Editing a minibinder against an archaeal SprT-like protein

The target is a SprT-like domain-containing protein from Archaea, possibly a single domain of it: MRDDEWLNQRFEQIWQLFFPDVEKKNIAIRWKGHWKNKFGHITTKKDRTTEIAINKIFQNLEVPEDVIKLTIAHEIVHYSHGFHSHLPRKYRHPHKGGVVDKDLKTRGFSYMLKKEKEWQKAEWYNLYREITAQRKANQPTSKVINKKNLLTYFKL

The starting minibinder is: MKIFIETDNESLARRKYRKLKKELKDDGFGFLDVILKKNKDGKTYTIIIENPNPVEDESDIRQYNEILKVVRSVLAQ

Co-folded model of the target and the binder:
Amino acid sequence: MRDDEWLNQRFEQIWQLFFPDVEKKNIAIRWKGHWKNKFGHITTKKDRTTEIAINKIFQNLEVPEDVIKLTIAHEIVHYSHGFHSHLPRKYRHPHKGGVVDKDLKTRGFSYMLKKEKEWQKAEWYNLYREITAQRKANQPTSKVINKKNLLTYFKL
Amino acid sequence: MKIFIETDNESLARRKYRKLKKELKDDGFGFLDVILKKNKDGKTYTIIIENPNPVEDESDIRQYNEILKVVRSVLAQ
């Protein structure tokens, strides 16, 4: 299993190699979640630090390293565009117009983008189901009590 | 986590549904399931916005509140 040290080493390597022009300030990375439909995300914590979270399923060695590296790079692009960071806001809508993928391609991630898409189509959902089944078998119902149900209703 | 939006106006429901899908995706919430359904009464419509991922910590609650801000903005238009 990939640990926190592995993740931090890859985070530093990706930043140094592909984002040397981007000032790195008040940002940390961690493993989080067991998400079906999300590989990573970026947010601002209460103390105003930036947090990148990478899907904990990617701790499994069956997930290609390049998928994780690309996911990290994707979130660093958001940071570089001023999204959840100290840098000037570049885009009002962080995903509109494919701006993240365009930036990733100019930084040299075109091959990884292609391979990640192929892997996601071919492998991801089978792996997700397998790991989720193993996790359910190894973690009794006591884990369920950590869930919160948030509901909001609107009438138009 | 679920958000329900109900109306008796089909045209309004369809317009808000399309706008919600687009604006949520553009703002980084493309992982959400956005569903439009006609209710059993045959007269009203519900848009359901669902986060399939469970709440694990406070950052998930902050994310839910960010999603609500986008939804309120679209509904006010």

Every structure and binding outcome here is a computer prediction, not a measurement.

1. Q: The first mutant has tyrosine in place of Asp26, a first-helix residue that rests against target His93 and Lys96 and shares a backbone hydrogen bond with target His95. Does this edit hurt predicted binding? A: No, it is essentially unchanged, and the starting design stays. Tyrosine keeps the same contacts, so the aspartate's charge seems dispensable. Elsewhere, binder Glu56 gains a salt bridge to target Lys32, and binder Lys22 no longer sits near the like-charged target Lys96.

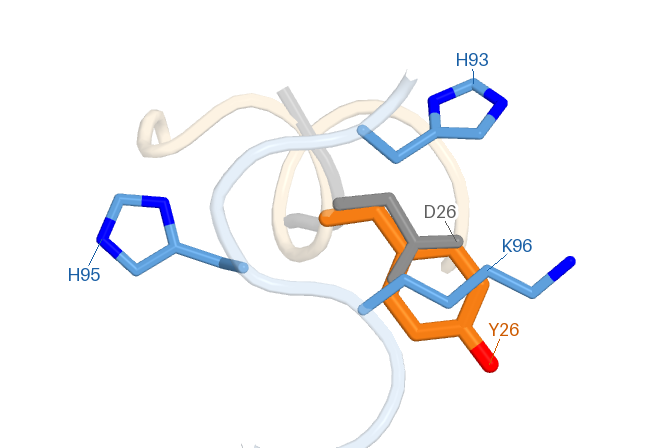
Tyrosine in place of Asp26 beside target His93, His95 and Lys96, with the old side chain gray, the new one orange and target residues blue. Dashes in these pictures mark polar contacts in a single prediction; the text counts only contacts that most of the models share.

2. Q: Histidine goes in place of Ile3, arginine in place of Val55 and leucine in place of Arg62. Ile3, in the first strand, touches target Phe154; Val55, in a loop, touches target Lys148 and Leu150; Arg62, in the second helix, hydrogen-bonds to the backbone of target Thr44. Are these edits likely to hurt the interaction? A: Yes, predicted binding is far worse, with no reliable placement of the binder. Two nonpolar side chains turn polar and a hydrogen-bond donor disappears, but no single edit can be blamed.

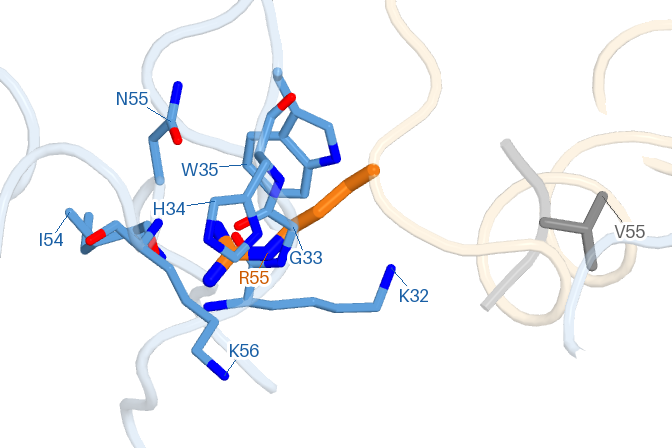
Arginine in place of Val55, overlaid on the earlier pose, near target Lys32, Trp35 and Lys56.

3. Q: In the first helix, Lys16 only grazes target Leu156. In what direction, if any, would aspartate in place of Lys16 move predicted binding? A: Downward, and the edit is dropped. Aspartate grazes the same leucine, so the contacts do not explain the loss. Its poor fit in helices may unsettle the binder.

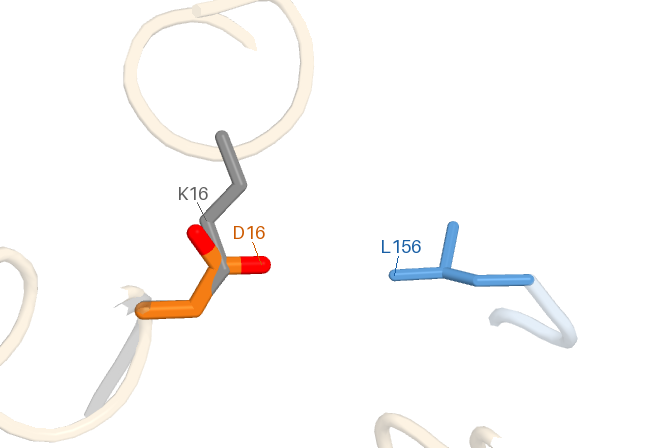
Aspartate in place of Lys16, with target Leu156.

4. Q: Phe4, in the first strand, makes backbone hydrogen bonds with target Thr152 and Phe154 and lays its ring against target Tyr153. What is the verdict on leucine in place of Phe4? A: Neutral: predicted binding is about the same, and the edit is not kept. Leucine preserves the backbone bonds and leans on target Leu151 instead, while binder Glu56 again pairs with target Lys32. An aromatic ring appears optional here.

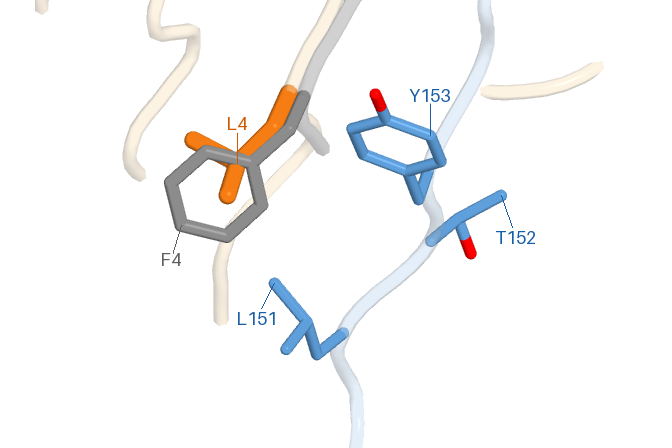
Leucine in place of Phe4, beside target Leu151, Thr152 and Tyr153.

5. Q: With tyrosine in place of Phe4, the ring next to target Tyr153 gains a hydroxyl. Is the binder predicted to become less sticky? A: No, about equally sticky, so phenylalanine stays. Tyrosine keeps the backbone bonds and touches both Leu151 and Tyr153 of the target, while binder Lys2 loses touch with that leucine. Both mutants suggest that strand pairing matters more here than the exact side chain.

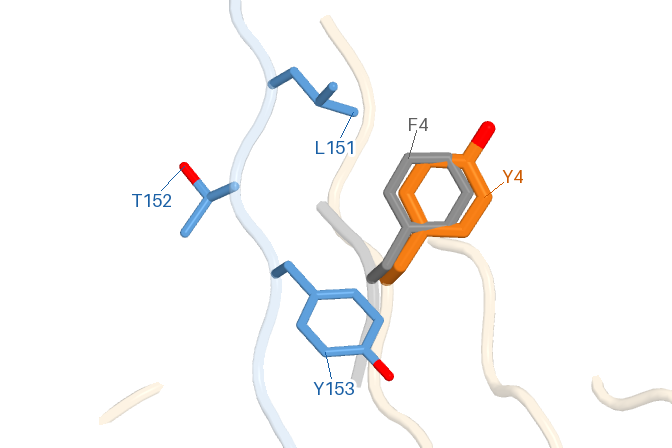
Tyrosine in place of Phe4, beside target Leu151, Thr152 and Tyr153.

6. Q: Glu58, at the start of the second helix, forms a salt bridge with target Lys46. Which way does predicted affinity move with arginine in place of Glu58? A: Steeply downward, and the model finds no convincing complex. The likely reason is the loss of the salt bridge, perhaps compounded by putting a positive charge beside a lysine.

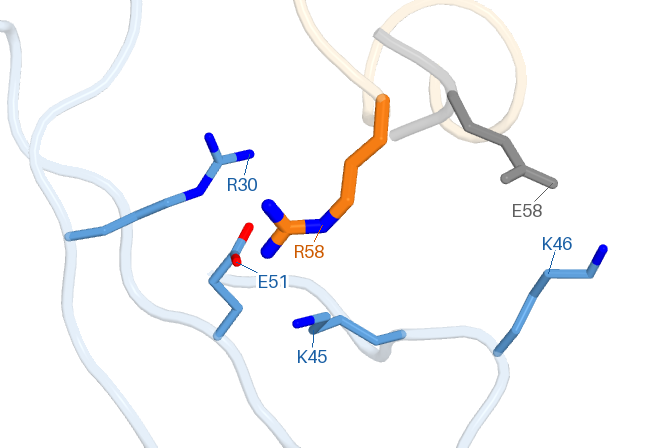
Arginine in place of Glu58, overlaid on the earlier pose, near target Arg30, Lys45, Lys46 and Glu51.

7. Q: Glu56, in the loop before the second helix, hydrogen-bonds to the backbone of target Gly33. Does arginine in place of Glu56 hurt predicted binding? A: Yes, severely; the binder has no dependable position on the target. Arginine cannot accept a hydrogen bond as a carboxylate does, and it probably clashes in charge with nearby target Lys32.

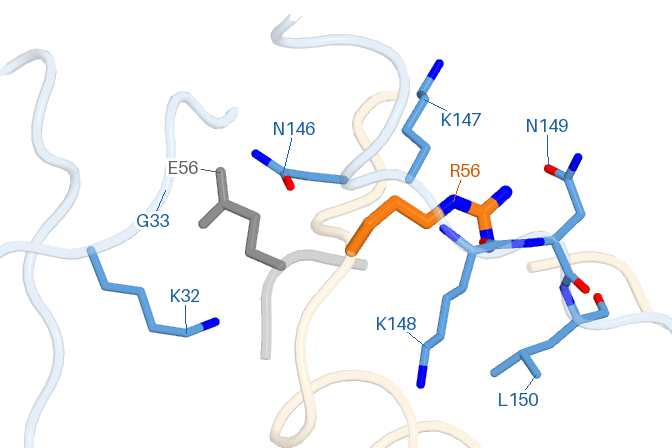
Arginine in place of Glu56, overlaid on the earlier pose, near target Lys32, Gly33, Lys147 and Lys148.

8. Q: Leu75, near the end of the second helix, sits against target Phe154 and Leu156. Is alanine in place of Leu75 likely to hurt the interaction? A: Yes, binding is predicted to weaken, so leucine stays. Alanine no longer reaches the phenylalanine and only brushes the target's leucine. A methyl group is probably too small to cover this hydrophobic patch.

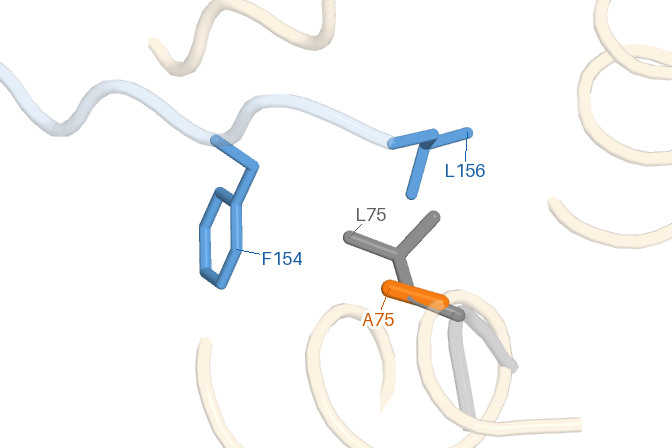
Alanine in place of Leu75, with target Phe154 and Leu156.

9. Q: This mutant has glutamate in place of Leu12, leucine in place of Glu56 and tryptophan in place of Tyr64. Leu12, in the first helix, touches target Leu156, and Glu56 bonds to target Gly33. Tyr64, in the second helix, touches target Leu150 and hydrogen-bonds to target Thr152. In what direction, if any, would predicted binding move? A: Far downward, with no trustworthy arrangement of the two proteins. A charge beside a hydrophobic patch, a missing carboxylate and a bulkier ring without a hydroxyl could each contribute.

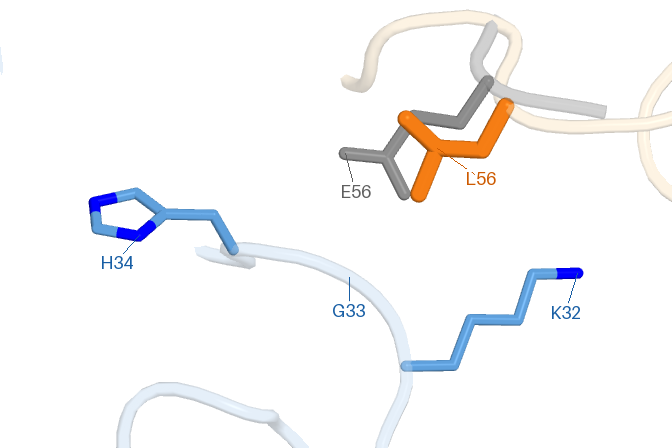
Leucine in place of Glu56, with target Lys32, Gly33 and His34.

10. Q: Glu6, in the first strand, makes backbone hydrogen bonds with target Phe154 and Leu156. What is the verdict on aspartate in place of Glu6? A: Neutral, with predicted binding much as before, and the edit is left out. Aspartate keeps both the bonds and the charge, which probably explains why shortening the side chain matters little.

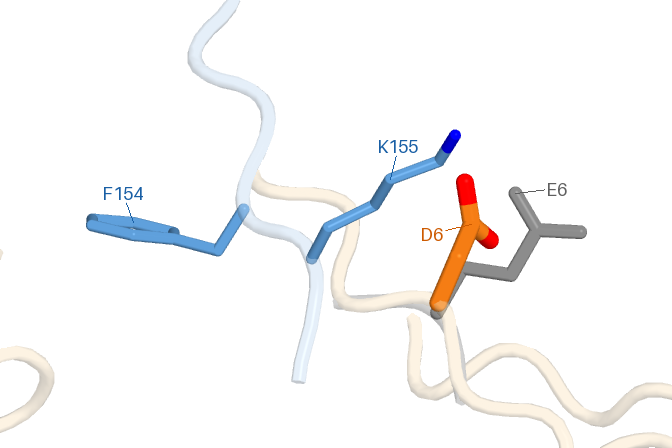
Aspartate in place of Glu6, beside target Phe154 and Lys155.

11. Q: Glycine in place of Glu58 removes the side chain that pairs with target Lys46. Is the binder predicted to become less sticky? A: Yes, much less, and no credible binding mode emerges. Since glycine and arginine both fare badly, repulsion alone cannot be the explanation. The salt bridge itself probably matters, though glycine may also loosen the helix.

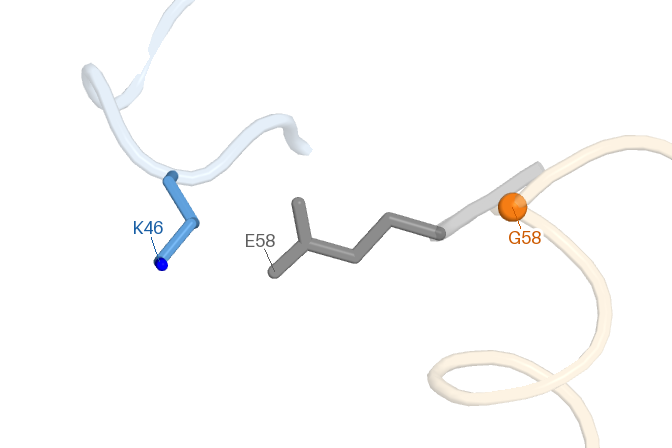
Glycine in place of Glu58, overlaid on the earlier pose, with target Lys46.

12. Q: Next come isoleucine in place of Leu12, tryptophan in place of Glu56 and proline in place of Asp57. Leu12 touches target Leu156, Glu56 bonds to target Gly33, and its loop neighbour Asp57 forms salt bridges with target Arg30 and Lys32. Which way does predicted affinity move? A: Sharply downward, and the model cannot seat the binder with any certainty. Losing adjacent acids beside a positive surface is a plausible cause, though the edits cannot be separated. Every mutant lacking Glu56 has now done very poorly.

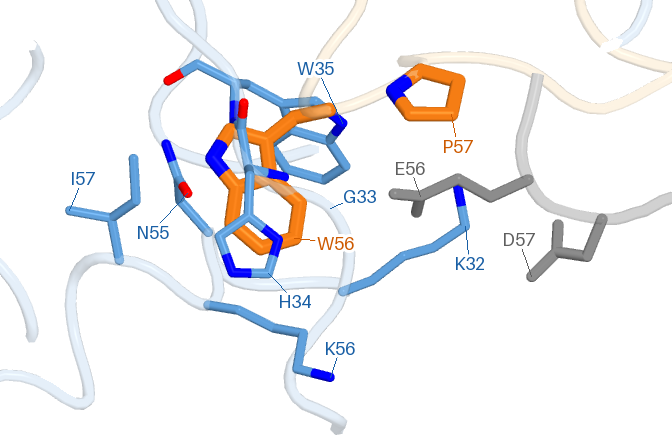
Tryptophan in place of Glu56 and proline in place of Asp57, overlaid on the earlier pose, near target Lys32, Gly33, His34 and Trp35.

13. Q: Pro52, in the loop after the third strand, makes only glancing contact with target Asn37. Does glutamate in place of Pro52 hurt predicted binding? A: No, it helps, and this becomes the best design so far. Glutamate has no lasting contact with the target. Binder Glu56 gains the salt bridge to target Lys32, while binder Met1 leaves target Leu150 and binder Phe31 loses its backbone bond to target Asn37. That bridge also appeared in neutral mutants, so it hardly explains the gain. A freer loop or added negative charge near a lysine-rich surface may be responsible.

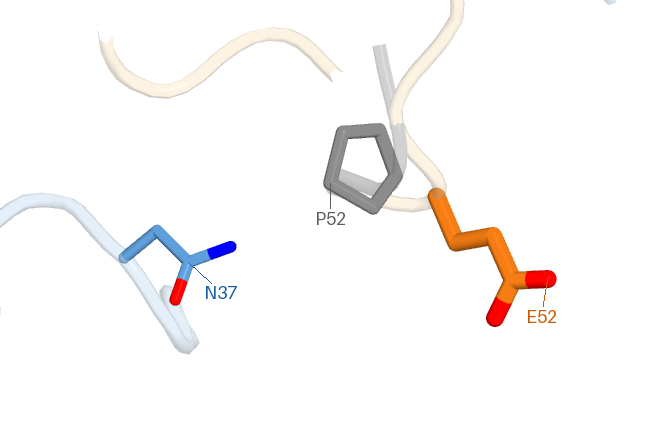
Glutamate in place of Pro52, with target Asn37.

14. Q: Onto the Glu52 design go tyrosine in place of Asp26, aspartate in place of Asn51 and aspartate in place of Asn53. Asp26 meets target His93, His95 and Lys96; Asn51, in the third strand, has no stable target contact; Asn53, in the following loop, touches target Trp35. Are these edits likely to hurt the interaction? A: No, they are predicted to help, and all three are carried forward. Tyr26 keeps the old contacts, and binder Lys22 is again clear of target Lys96. Asp51 makes no lasting contact, while Asp53 stays against Trp35 and adds a hydrogen bond to the backbone of target Lys36. Tyrosine alone was neutral earlier, which points toward the aspartates, but neither is tested alone.

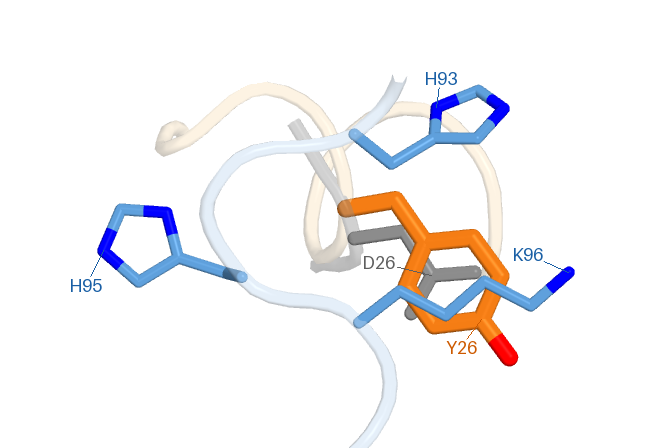
Tyrosine in place of Asp26, beside target His93, His95 and Lys96.

15. Q: The best design so far receives histidine in place of Lys2, methionine in place of Phe31 and glutamine in place of Ser59. Lys2, in the first strand, shares backbone bonds with target Leu150 and Thr152. Phe31, in a loop, lies against target Asn37 and Lys38, and Ser59, in the second helix, skims target Arg30 and Lys32. In what direction, if any, would predicted binding move? A: Downward, so none is kept. His2 retains the backbone bonds, Met31 keeps its neighbours and adds a backbone bond to target Asn37, and Gln59 touches target Lys45. Binder Glu56 loses its salt bridge to target Lys32, which may contribute, but the responsible edit is unclear.

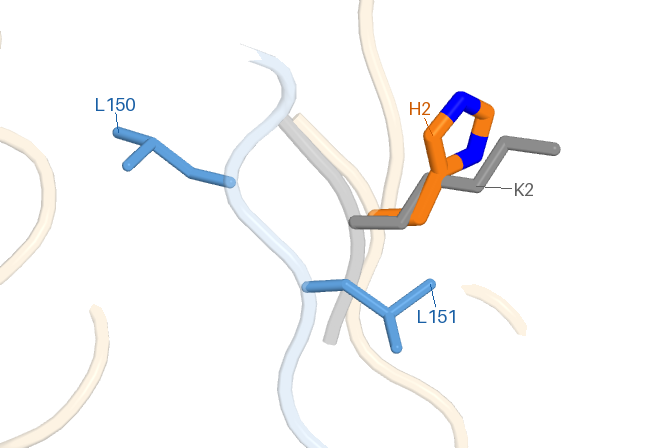
Histidine in place of Lys2, beside target Leu150 and Leu151.

16. Q: Glu50, in the third strand, has no persistent contact with the target. What is the verdict on serine in place of Glu50? A: Favourable: predicted binding improves, and the edit is kept. Serine makes no lasting contact either, so the contacts offer no explanation. It may ease repulsion within the binder, where Asp51, Glu52 and Asp53 now follow in a row.

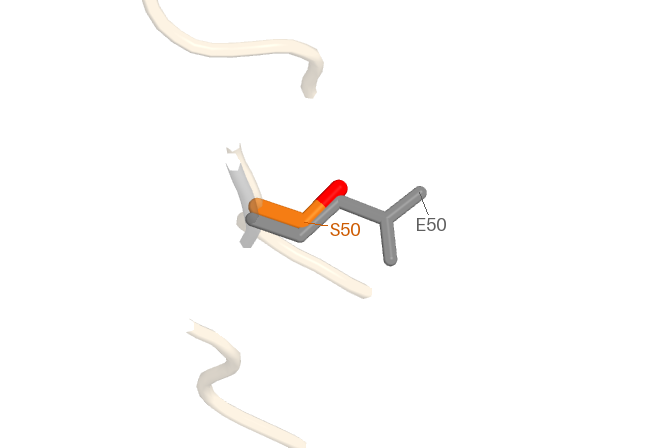
Serine in place of Glu50, with no target residue close enough to be drawn.

The best design overall carries Tyr26, Ser50, Asp51, Glu52 and Asp53. It is predicted to bind far better than the starting design, with a confidently modelled interface: MKIFIETDNESLARRKYRKLKKELKYDGFGFLDVILKKNKDGKTYTIIISDEDPVEDESDIRQYNEILKVVRSVLAQ

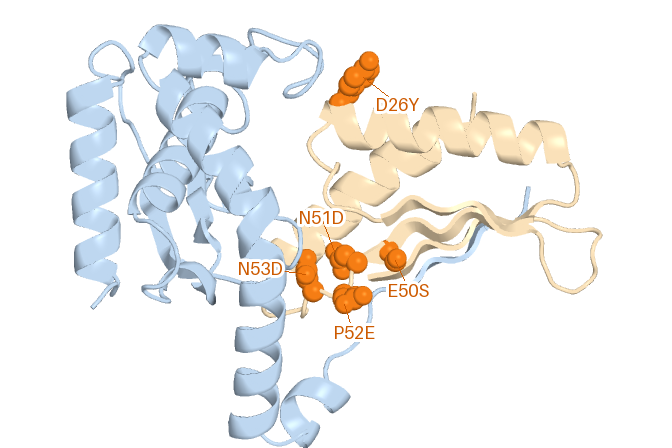
The final complex, with the target pale blue, the binder pale orange and the side chains that differ from the start as orange spheres.

What does this target want? The predictions favor a binder strand, through positions 2, 4 and 6, that pairs by its backbone with the target's last residues, Leu150 to Leu156. Leucine or tyrosine serves about as well as phenylalanine at binder position 4, and aspartate as well as glutamate at 6. Target Phe154 and Leu156 are covered by binder Ile3, Ile5, Leu12, Leu68, Val71 and Leu75. Of these only Leu75 is tested alone, and it favors a sizeable hydrophobic side chain.

The predictions also favor acids facing the target's positive patch: binder Glu56, Asp57 and Asp60 at target Lys32, Asp57 also at target Arg30, and Glu58 at target Lys46. The evidence is strongest for Glu56 and Glu58. Binder Tyr64 and Arg62 add hydrogen bonds to target Thr152 and Thr44, while binder residues 26 to 28 meet target His93 and His95, with either aspartate or tyrosine at 26.

Every predicted gain involves binder positions 50 to 53, mostly without direct contact. Negative charge is not favored everywhere, since serine beats glutamate at 50 and lysine beats aspartate at 16. The predictions argue against that aspartate, against shrinking Leu75, and above all against removing or reversing the charge at 56 or 58.